The target is a calcineurin-like phosphoesterase domain-containing protein from unclassified Okeania.

Target sequence, possibly a single domain: MRIVMGHLPFYAVAPTKNKMGDVLAKADELITMLEKYNVHLYISGHHHAYFPGYKGNLKLLYSGALGSGPRTLIGSDLSPRNTLTVVDINLEENQSFYTTYDMNTLAVVDPQELPEKITGINGSVLREKEASLKSKIKS

Starting nanobody, numbered sequentially along the chain: QVQLQESGGGLVQAGGSLRLSCAASGSISSLSLLGWYRQAPGKQRELVAVILGGIINSADSVKGRFTISRDNAKNTVYLQMDSLRPEDTAVYYCNALDLNRRGAVYWGQGTQVTVSS

This is the structural model for those sequences.
């Protein structure tokens, strides 16, 4: 399994970061290249807003801010929140699963409260399929 | 069963310092996020600082003033609070989030910190 990490995301998810310089300029070309090389997951930061996205077959994990500076999502009325995402990997099935905690309540973030699609200046990202998202961890 | 017990709270004048301690009893996974939270009267509980291994993160309101640390040998987490302000007045809670497959959350009973002007 191949995982790529970068500072900048391909597509904007936060309103204050929806501009050139805060996203990768050749997003569609780079995504096509990553898919060609069987990259499973791209992890990014900078936008300080958790979003479990995808484009084509590529998973796009937007890592939220753990303790400071959280931002809202474009098209969402949710208050900004600090988050931590745990990624569980099954190498035999070539699968990954997210469990994301709201750092103020310690509740698991319900993926259905997130927008199904976020559209920014250089394109759109869809919310990940429910099979890859955990809405609750059994204690 | 994990139990968390805070100590070190009290009354202090603005500009002063306090050190909070959180002793853990029972079995805590090595993959546990440990932290301090606070709740002021009439407000929601808010994150102050967290530690996992060597990784530390703090809320913007306390950066540069509060320092979280852990003593693994004593199974204890600390919050050093310097340059205290009246707005830091709250009940401070120790917390553990077990990041393994069960995701269990444990809270202490809280310790009062009161900062007088």
């Amino acid at each position: 399994m191949r995982i790529v990490m970068g500072h900048l995301p391909f597509y904007a998810v936060a309103p204050t970061k929806n501009k050139m310089g805060d996203v990768l300029a050749k997003a569609d070309e780079l995504i096509t290249m990553l898919e060609k090389y069987n990259v499973h997951l791209y992890i990014s930061g900078h936008h300080h807003a958790y979003f479990p996205g995808y484009k084509g077959n590529l998973k796009l994990l937007y890592s939220g801010a753990l303790g400071s500076g959280p931002r809202t999502l474009i098209g969402s009325d949710l208050s900004p929140r600090n988050t931590l995402t745990v990624v569980d990997i099954n190498l035999e099935e070539n699968q990954s699963f997210y469990t994301t905690y709201d750092m103020n309540t310690l509740a698991v973030v319900d993926p259905q409260e997130l927008p199904e699609k976020i559209t920014g200046i250089n394109g759109s990202v869809l919310r990940e399929k429910e099979a890859s998202l955990k809405s609750k961890i059994k204690s | 069963q994990v139990q968390l017990q805070e100590s070190g709270g009290g009354l202090v004048q603005a500009g002063g310092s306090l050190r909070l301690s959180c002793a853990a009893s029972g079995s805590i996974s090595s993959l546990s996020l440990l932290g301090w939270y606070r709740q002021a009267p009439g407000k929601q509980r808010e994150l102050v600082a967290v530690i996992l291994g060597g990784i530390i993160n703090s809320a913007d309101s306390v950066k540069g003033r509060f320092t979280i640390s852990r003593d693994n040998a004593k199974n204890t987490v600390y919050l050093q609070m310097d340059s205290l302000r009246p707005e830091d007045t709250a009940v401070y809670y120790c917390n553990a989030l077990d990041l393994n497959r069960r995701g269990a959350v444990y809270w202490g009973q809280g310790t009062q910190v009161t900062v007088s002007s």

All structures and binding effects here are computed, and experiments might show something different.

## Step 1: N57D/L97I/L99R/R102M

In the starting binder, Asn57 in CDR2 rests against target Leu66. In CDR3, Leu97 contacts target Tyr101, Leu99 lies against target Leu84, Val86 and Tyr101, and Arg102 grazes the target's C-terminus.

Predicted binding is weaker, so the baseline stands. Asp57 hydrogen-bonds to the backbone of target Gly67, Arg99 forms a salt bridge with target Asp88, and Met102 meets target Ile137. However, both former leucine positions leave target Tyr101, and binder Asp60 loses its hydrogen bond to target Ser68. The lost nonpolar packing may outweigh the additions.

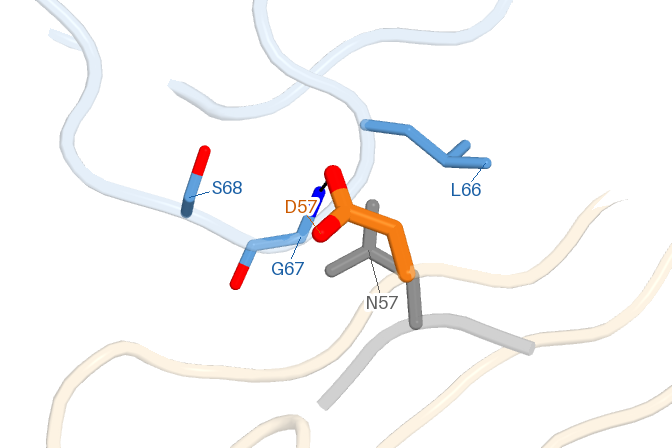
N57D beside target Leu66, Gly67 and Ser68, with the old side chain gray, the new one orange and target residues blue. In every panel, a dashed line is a polar contact in that particular model; the description keeps to bonds found in a majority of the models.

## Step 2: S58N/A59D/N95H/L97N

Ser58 and Ala59 in CDR2 skim the target's Gly67 loop. In CDR3, Asn95 brushes target Leu106 and Leu97 sits against target Tyr101.

The result is a large predicted loss, and the swaps are dropped. The variant cannot be placed reliably on the target. Putting a polar amide where leucine met an aromatic ring is one possible cause.

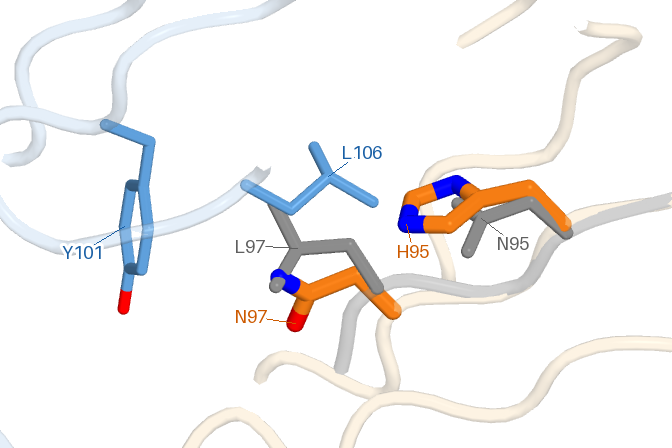
L97N and N95H, overlaid on the baseline pose, near target Tyr101 and Leu106.

## Step 3: N57Q/N95W

These swaps lengthen binder Asn57, which contacts target Leu66, and enlarge binder Asn95, at the edge of target Leu106.

This variant is expected to be a much weaker binder and is not kept. Its position on the target is uncertain. Tryptophan may be too bulky at 95, but its effect cannot be separated from that of Gln57.

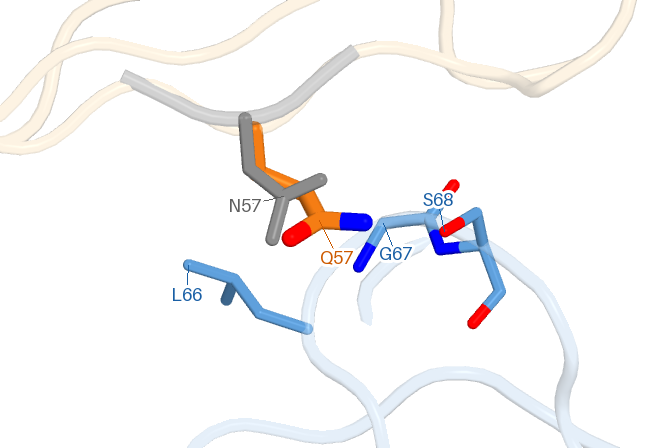
N57Q, overlaid on the baseline pose, near target Leu66, Gly67 and Ser68.

## Step 4: V50A

Val50 in CDR2 makes a nonpolar contact with target Leu66.

The predicted effect is negative, and valine stays. Ala50 has no lasting contact with the target. Binder Leu47 gains packing against target Met103, but binder Asp60 and Lys63 lose their hydrogen bonds to target Ser68. Valine's branched side chain probably both covers Leu66 and helps seat the neighboring loop.

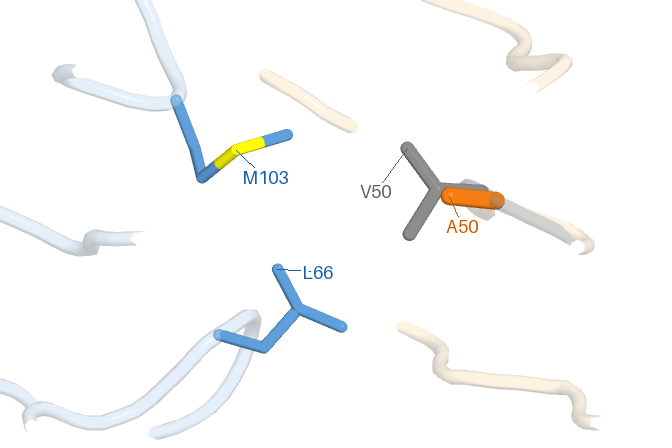
V50A with target Leu66 and Met103.

## Step 5: L33I/V50A/N57Y/G103A

Leu33 in CDR1 lies against target Met103, Val50 and Asn57 share target Leu66, and Gly103 in CDR3 grazes target Tyr101.

Predicted binding is weaker, leaving the baseline unchanged. Ile33 adds target Leu84, Tyr57 bonds to the backbone of target Gly67, and binder Arg102 pairs with target Asp88. Neither alanine holds a contact, while binder Leu47 lets go of target Asn104 and binder Asp60 of target Ser68. The additions apparently fail to offset these losses, which may partly stem from V50A.

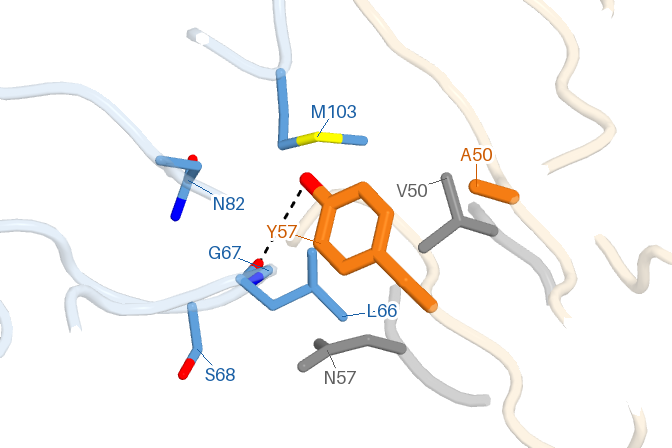
N57Y and V50A near target Leu66, Gly67, Ser68 and Met103.

## Step 6: S32T

Ser32 in CDR1 makes no sustained contact with the target.

The swap brings a predicted gain and enters the baseline. Thr32 also stays clear of the target, so contacts do not explain the result.

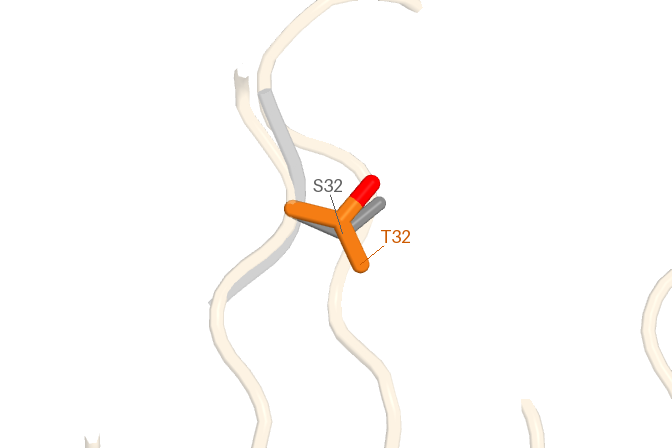
S32T, with no target residue near enough to be drawn.

## Step 7: S58T/L97K/L99I/R102K

Binder Ser58 skims target Gly67 and Ser68, and Arg102 brushes target Tyr101 and Lys136. Binder Leu97 and Leu99 both contact target Tyr101, with Leu99 also covering target Leu84 and Val86.

Predicted binding is far weaker, and the set is discarded. Thr58 behaves like serine, and Lys102 loses touch. Lys97 still reaches target Tyr101, but Ile99 retains only target Val86, and binder Val105 leaves target Leu106. The target's nonpolar strand surface probably suits leucine better than a charged side chain or one branched nearer the backbone.

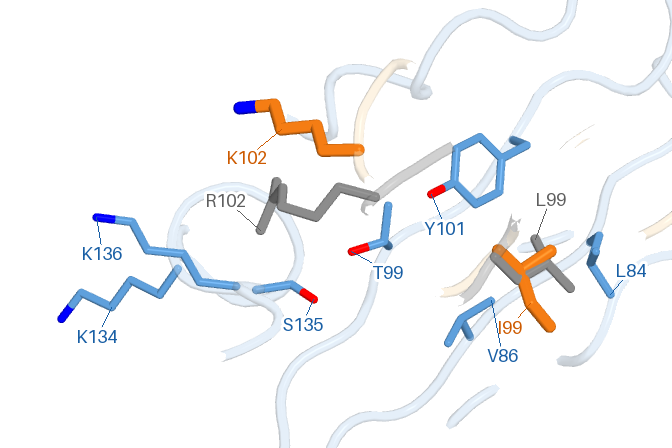
L99I and R102K near target Leu84, Val86, Tyr101 and Lys136.

## Step 8: L33R/N95L

Binder Leu33 contacts target Met103, and binder Asn95 lies at the fringe of target Leu106.

The predicted effect is strongly negative, so neither swap is retained. No dependable binding arrangement emerges. Arginine's charge may be unwelcome beside methionine, although every variant altering Asn95 so far has also lacked a reliable placement.

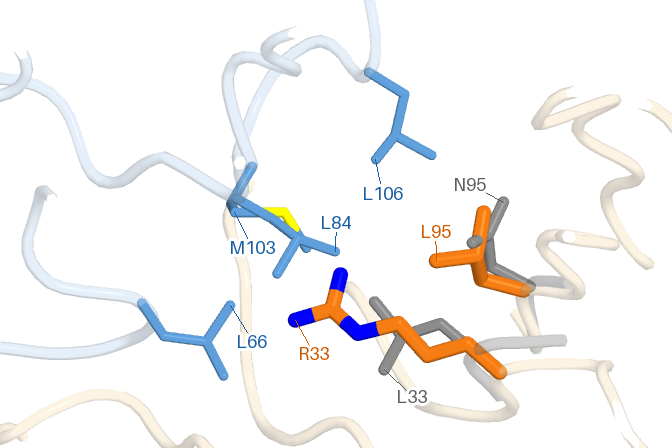
L33R and N95L, overlaid on the baseline pose, near target Leu84, Met103 and Leu106.

## Step 9: L31I/L33V/S58Y/N100L

Binder Leu31 in CDR1 and Asn100 in CDR3 have no stable target contacts. Leu33 rests on target Met103, and Ser58 skims target Gly67 and Ser68.

A predicted loss follows, and the baseline holds. Ile31 and Leu100 remain out of contact, Tyr58 brushes target Gly67, and Val33 only grazes target Leu84 and Met103. Binder Leu97 picks up Met103, but binder Leu47 loses its backbone hydrogen bond to target Asn104. Valine may be too short at 33.

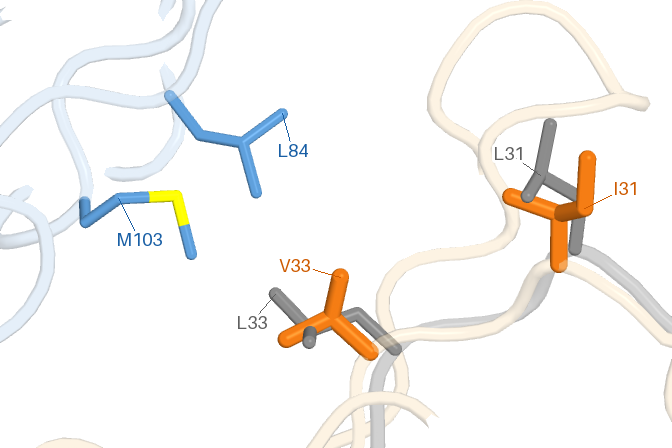
L33V and L31I with target Leu84 and Met103.

## Step 10: V50G/S58E

Binder Val50 covers target Leu66, while Ser58 lightly touches the adjoining Gly67 and Ser68.

The variant is expected to be a weaker binder and is set aside. Gly50 makes no lasting contact, Glu58 grazes target Gly67, and binder Asp60 loses its hydrogen bond to the backbone of target Gly69. As with alanine, shrinking position 50 seems to loosen the hold on this loop.

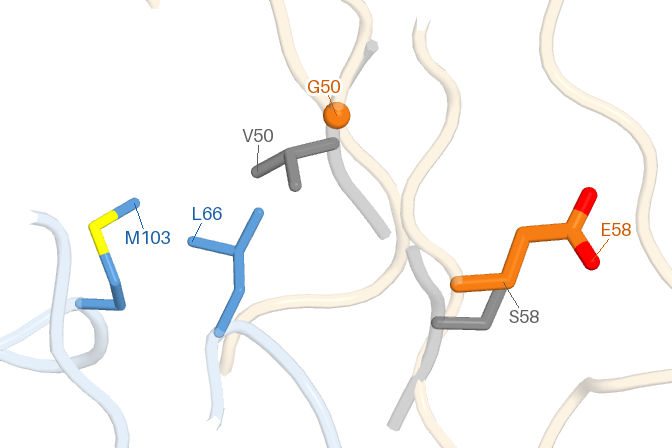
V50G and S58E with target Leu66 and Met103.

## Step 11: V50E

Glutamate replaces the binder valine that lies against target Leu66.

Predicted binding is much weaker, and Val50 remains. The model finds no trustworthy placement. A carboxylate beside leucine would probably give up water without gaining a polar partner.

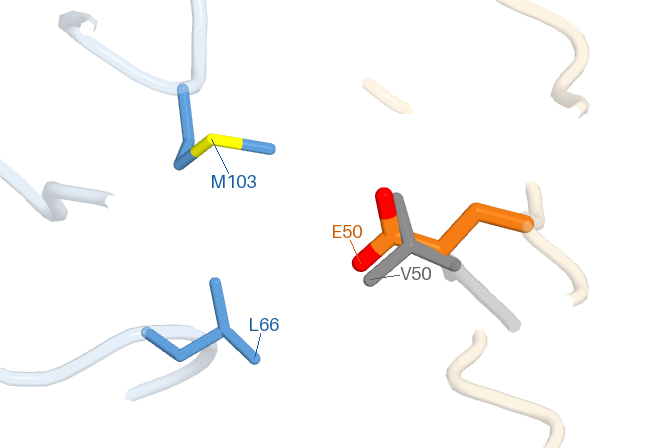
V50E with target Leu66 and Met103.

## Step 12: V50F/A59H/L99W/V105R

Binder Val50 contacts target Leu66, and Ala59 grazes target Gly67. In CDR3, Leu99 covers target Leu84, Val86 and Tyr101, and Val105 meets target Leu106.

The predicted loss is large, and nothing carries forward. How the variant would bind is unresolved. Every replacement is bigger than the original, so crowding is plausible, but no single swap can be blamed.

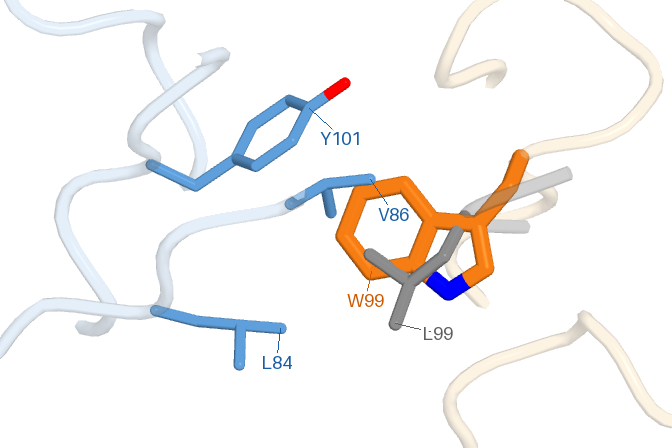
L99W with target Leu84, Val86 and Tyr101.

## Step 13: I56T/R101Y

Neither Ile56 in CDR2 nor Arg101 in CDR3 holds a contact with the target.

Predicted binding is stronger, and both swaps join the baseline. Thr56 stays out of contact, while the binder's new Tyr101 settles against target Phe97 and Lys138. Binder Val105 leaves target Leu106. An uncharged aromatic ring probably suits this lysine-rich region better than arginine, though Thr56 may also contribute.

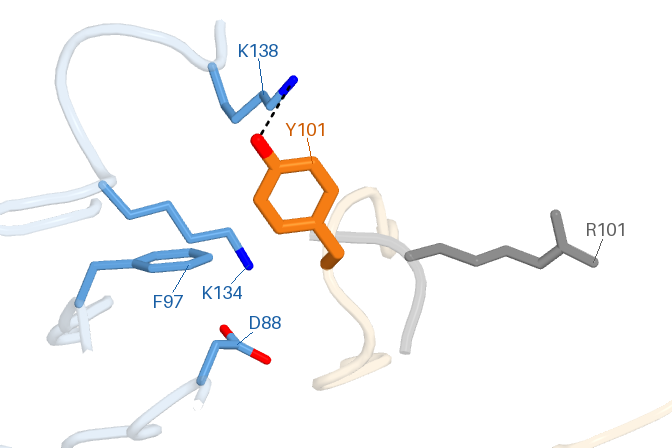
R101Y, with the earlier binder overlaid on the new pose, near target Asp88, Phe97, Lys134 and Lys138.

## Step 14: L97I

Binder Leu97, which rests on target Tyr101, becomes its isomer.

The predicted effect is strongly negative, so leucine is retained. Ile97 contacts target Leu106 instead, and binder Leu99 also loses target Tyr101. Farther away, binder Tyr37 stops packing against target Asn104, and binder Asn57 loses a hydrogen bond it makes in the baseline to the backbone of target Gly67. Since size and hydrophobicity hardly change, side-chain shape appears decisive.

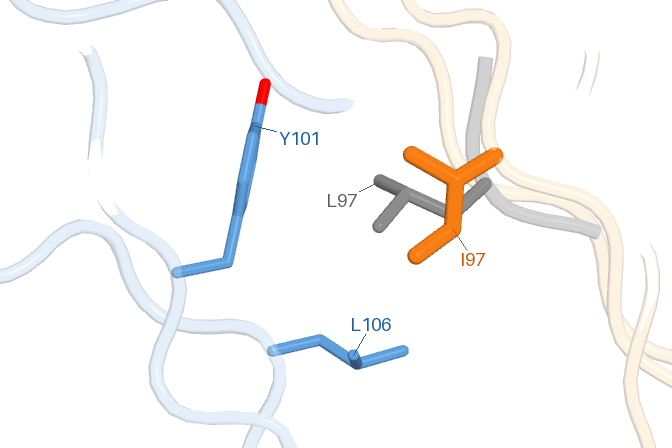
L97I with target Tyr101 and Leu106.

## Step 15: I28L/S58Y/R102G/A104P

Ile28 in CDR1 and Ala104 in CDR3 have no sustained target contacts. Binder Ser58 brushes target Gly67, and Arg102 brushes target Lys138.

This variant is expected to be a stronger binder and becomes the baseline. Tyr58 skims target Gly67 and Ser68, and the other new residues make no steady contact, so contacts offer little explanation. Removing a positive charge near Lys138 or reshaping CDR3 with glycine and proline could help. S58Y also appears in step 9's predicted loss, leaving its own effect unclear.

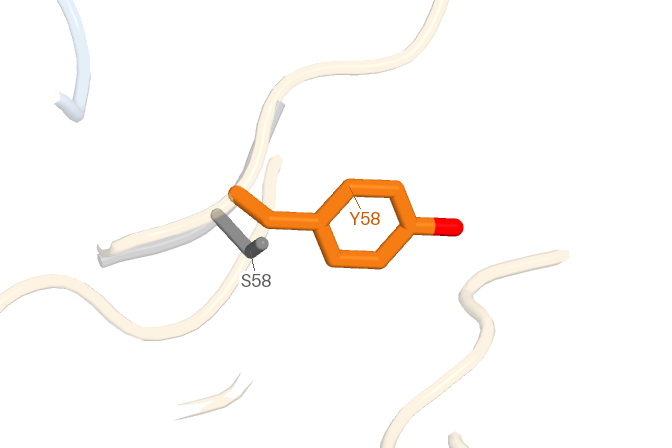
S58Y, with no target residue near enough to be drawn.

## Step 16: L97Q/Y101R

Binder Leu97 contacts target Tyr101. The binder's own Tyr101 now lies against target Lys136 and Ile137 and hydrogen-bonds to their backbone.

Predicted binding is weaker, and both swaps are dropped. Gln97 only grazes target Tyr101 and Leu106, while Arg101 gives up the tyrosine's contacts and approaches the like charge of target Lys134. Lost packing and repulsion may both contribute.

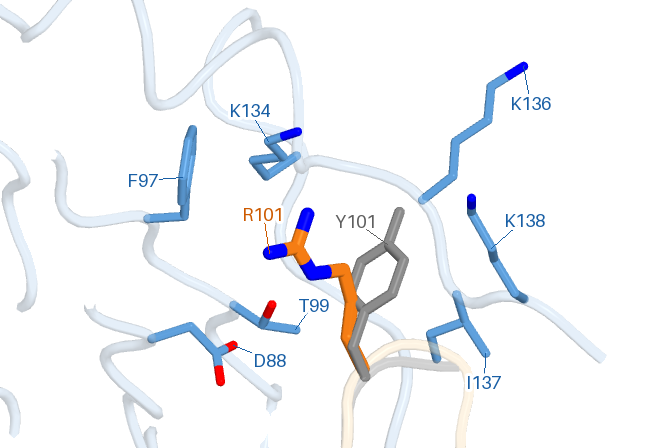
Y101R near target Phe97, Lys134, Lys136, Ile137 and Lys138.

## Final design and target preferences

The best design comes from step 15 and carries I28L/S32T/I56T/S58Y/R101Y/R102G/A104P. Its predicted binding is much stronger than the starting nanobody's, and its interface is modelled with confidence.

Final sequence: QVQLQESGGGLVQAGGSLRLSCAASGSLSSLTLLGWYRQAPGKQRELVAVILGGITNYADSVKGRFTISRDNAKNTVYLQMDSLRPEDTAVYYCNALDLNYGGPVYWGQGTQVTVSS

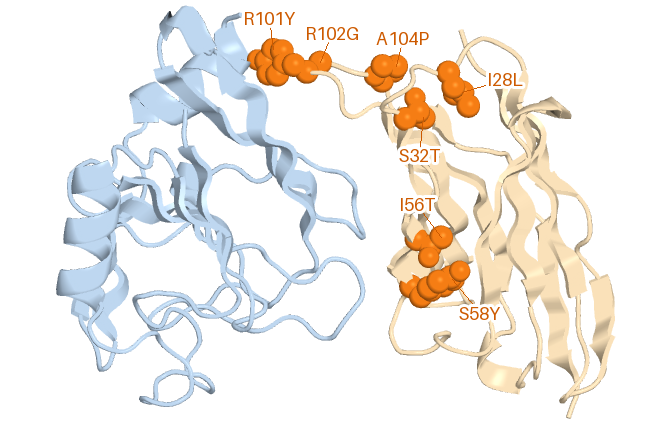
The final complex, with the target pale blue, the binder pale orange and side chains that differ from the start as orange spheres.

The predictions favor preserving a closely fitted nonpolar core. Binder Leu97 and Leu99 cover the strand surface formed by target Leu84, Val86 and Tyr101, and binder Val50 supplies a medium-sized nonpolar side chain for target Leu66. Binder Asn57 and Asp60 hydrogen-bond to the backbone of the target's Gly67–Gly69 loop. Framework Tyr37, Leu47 and Trp107, none of them varied, hold the target's Met103–Leu106 loop through packing and hydrogen bonds to or from the backbone.

Predicted gains come from positions outside this core, and tyrosine at binder position 101, facing target Lys136 and Ile137, offers the clearest new contact. The predictions argue most directly against shrinking or charging position 50 and against isoleucine at 97. With less certainty, because swaps came together, they also disfavor polar residues at 97, replacing Leu33, Asn95 or Leu99, and positive charge facing the target's C-terminal lysines.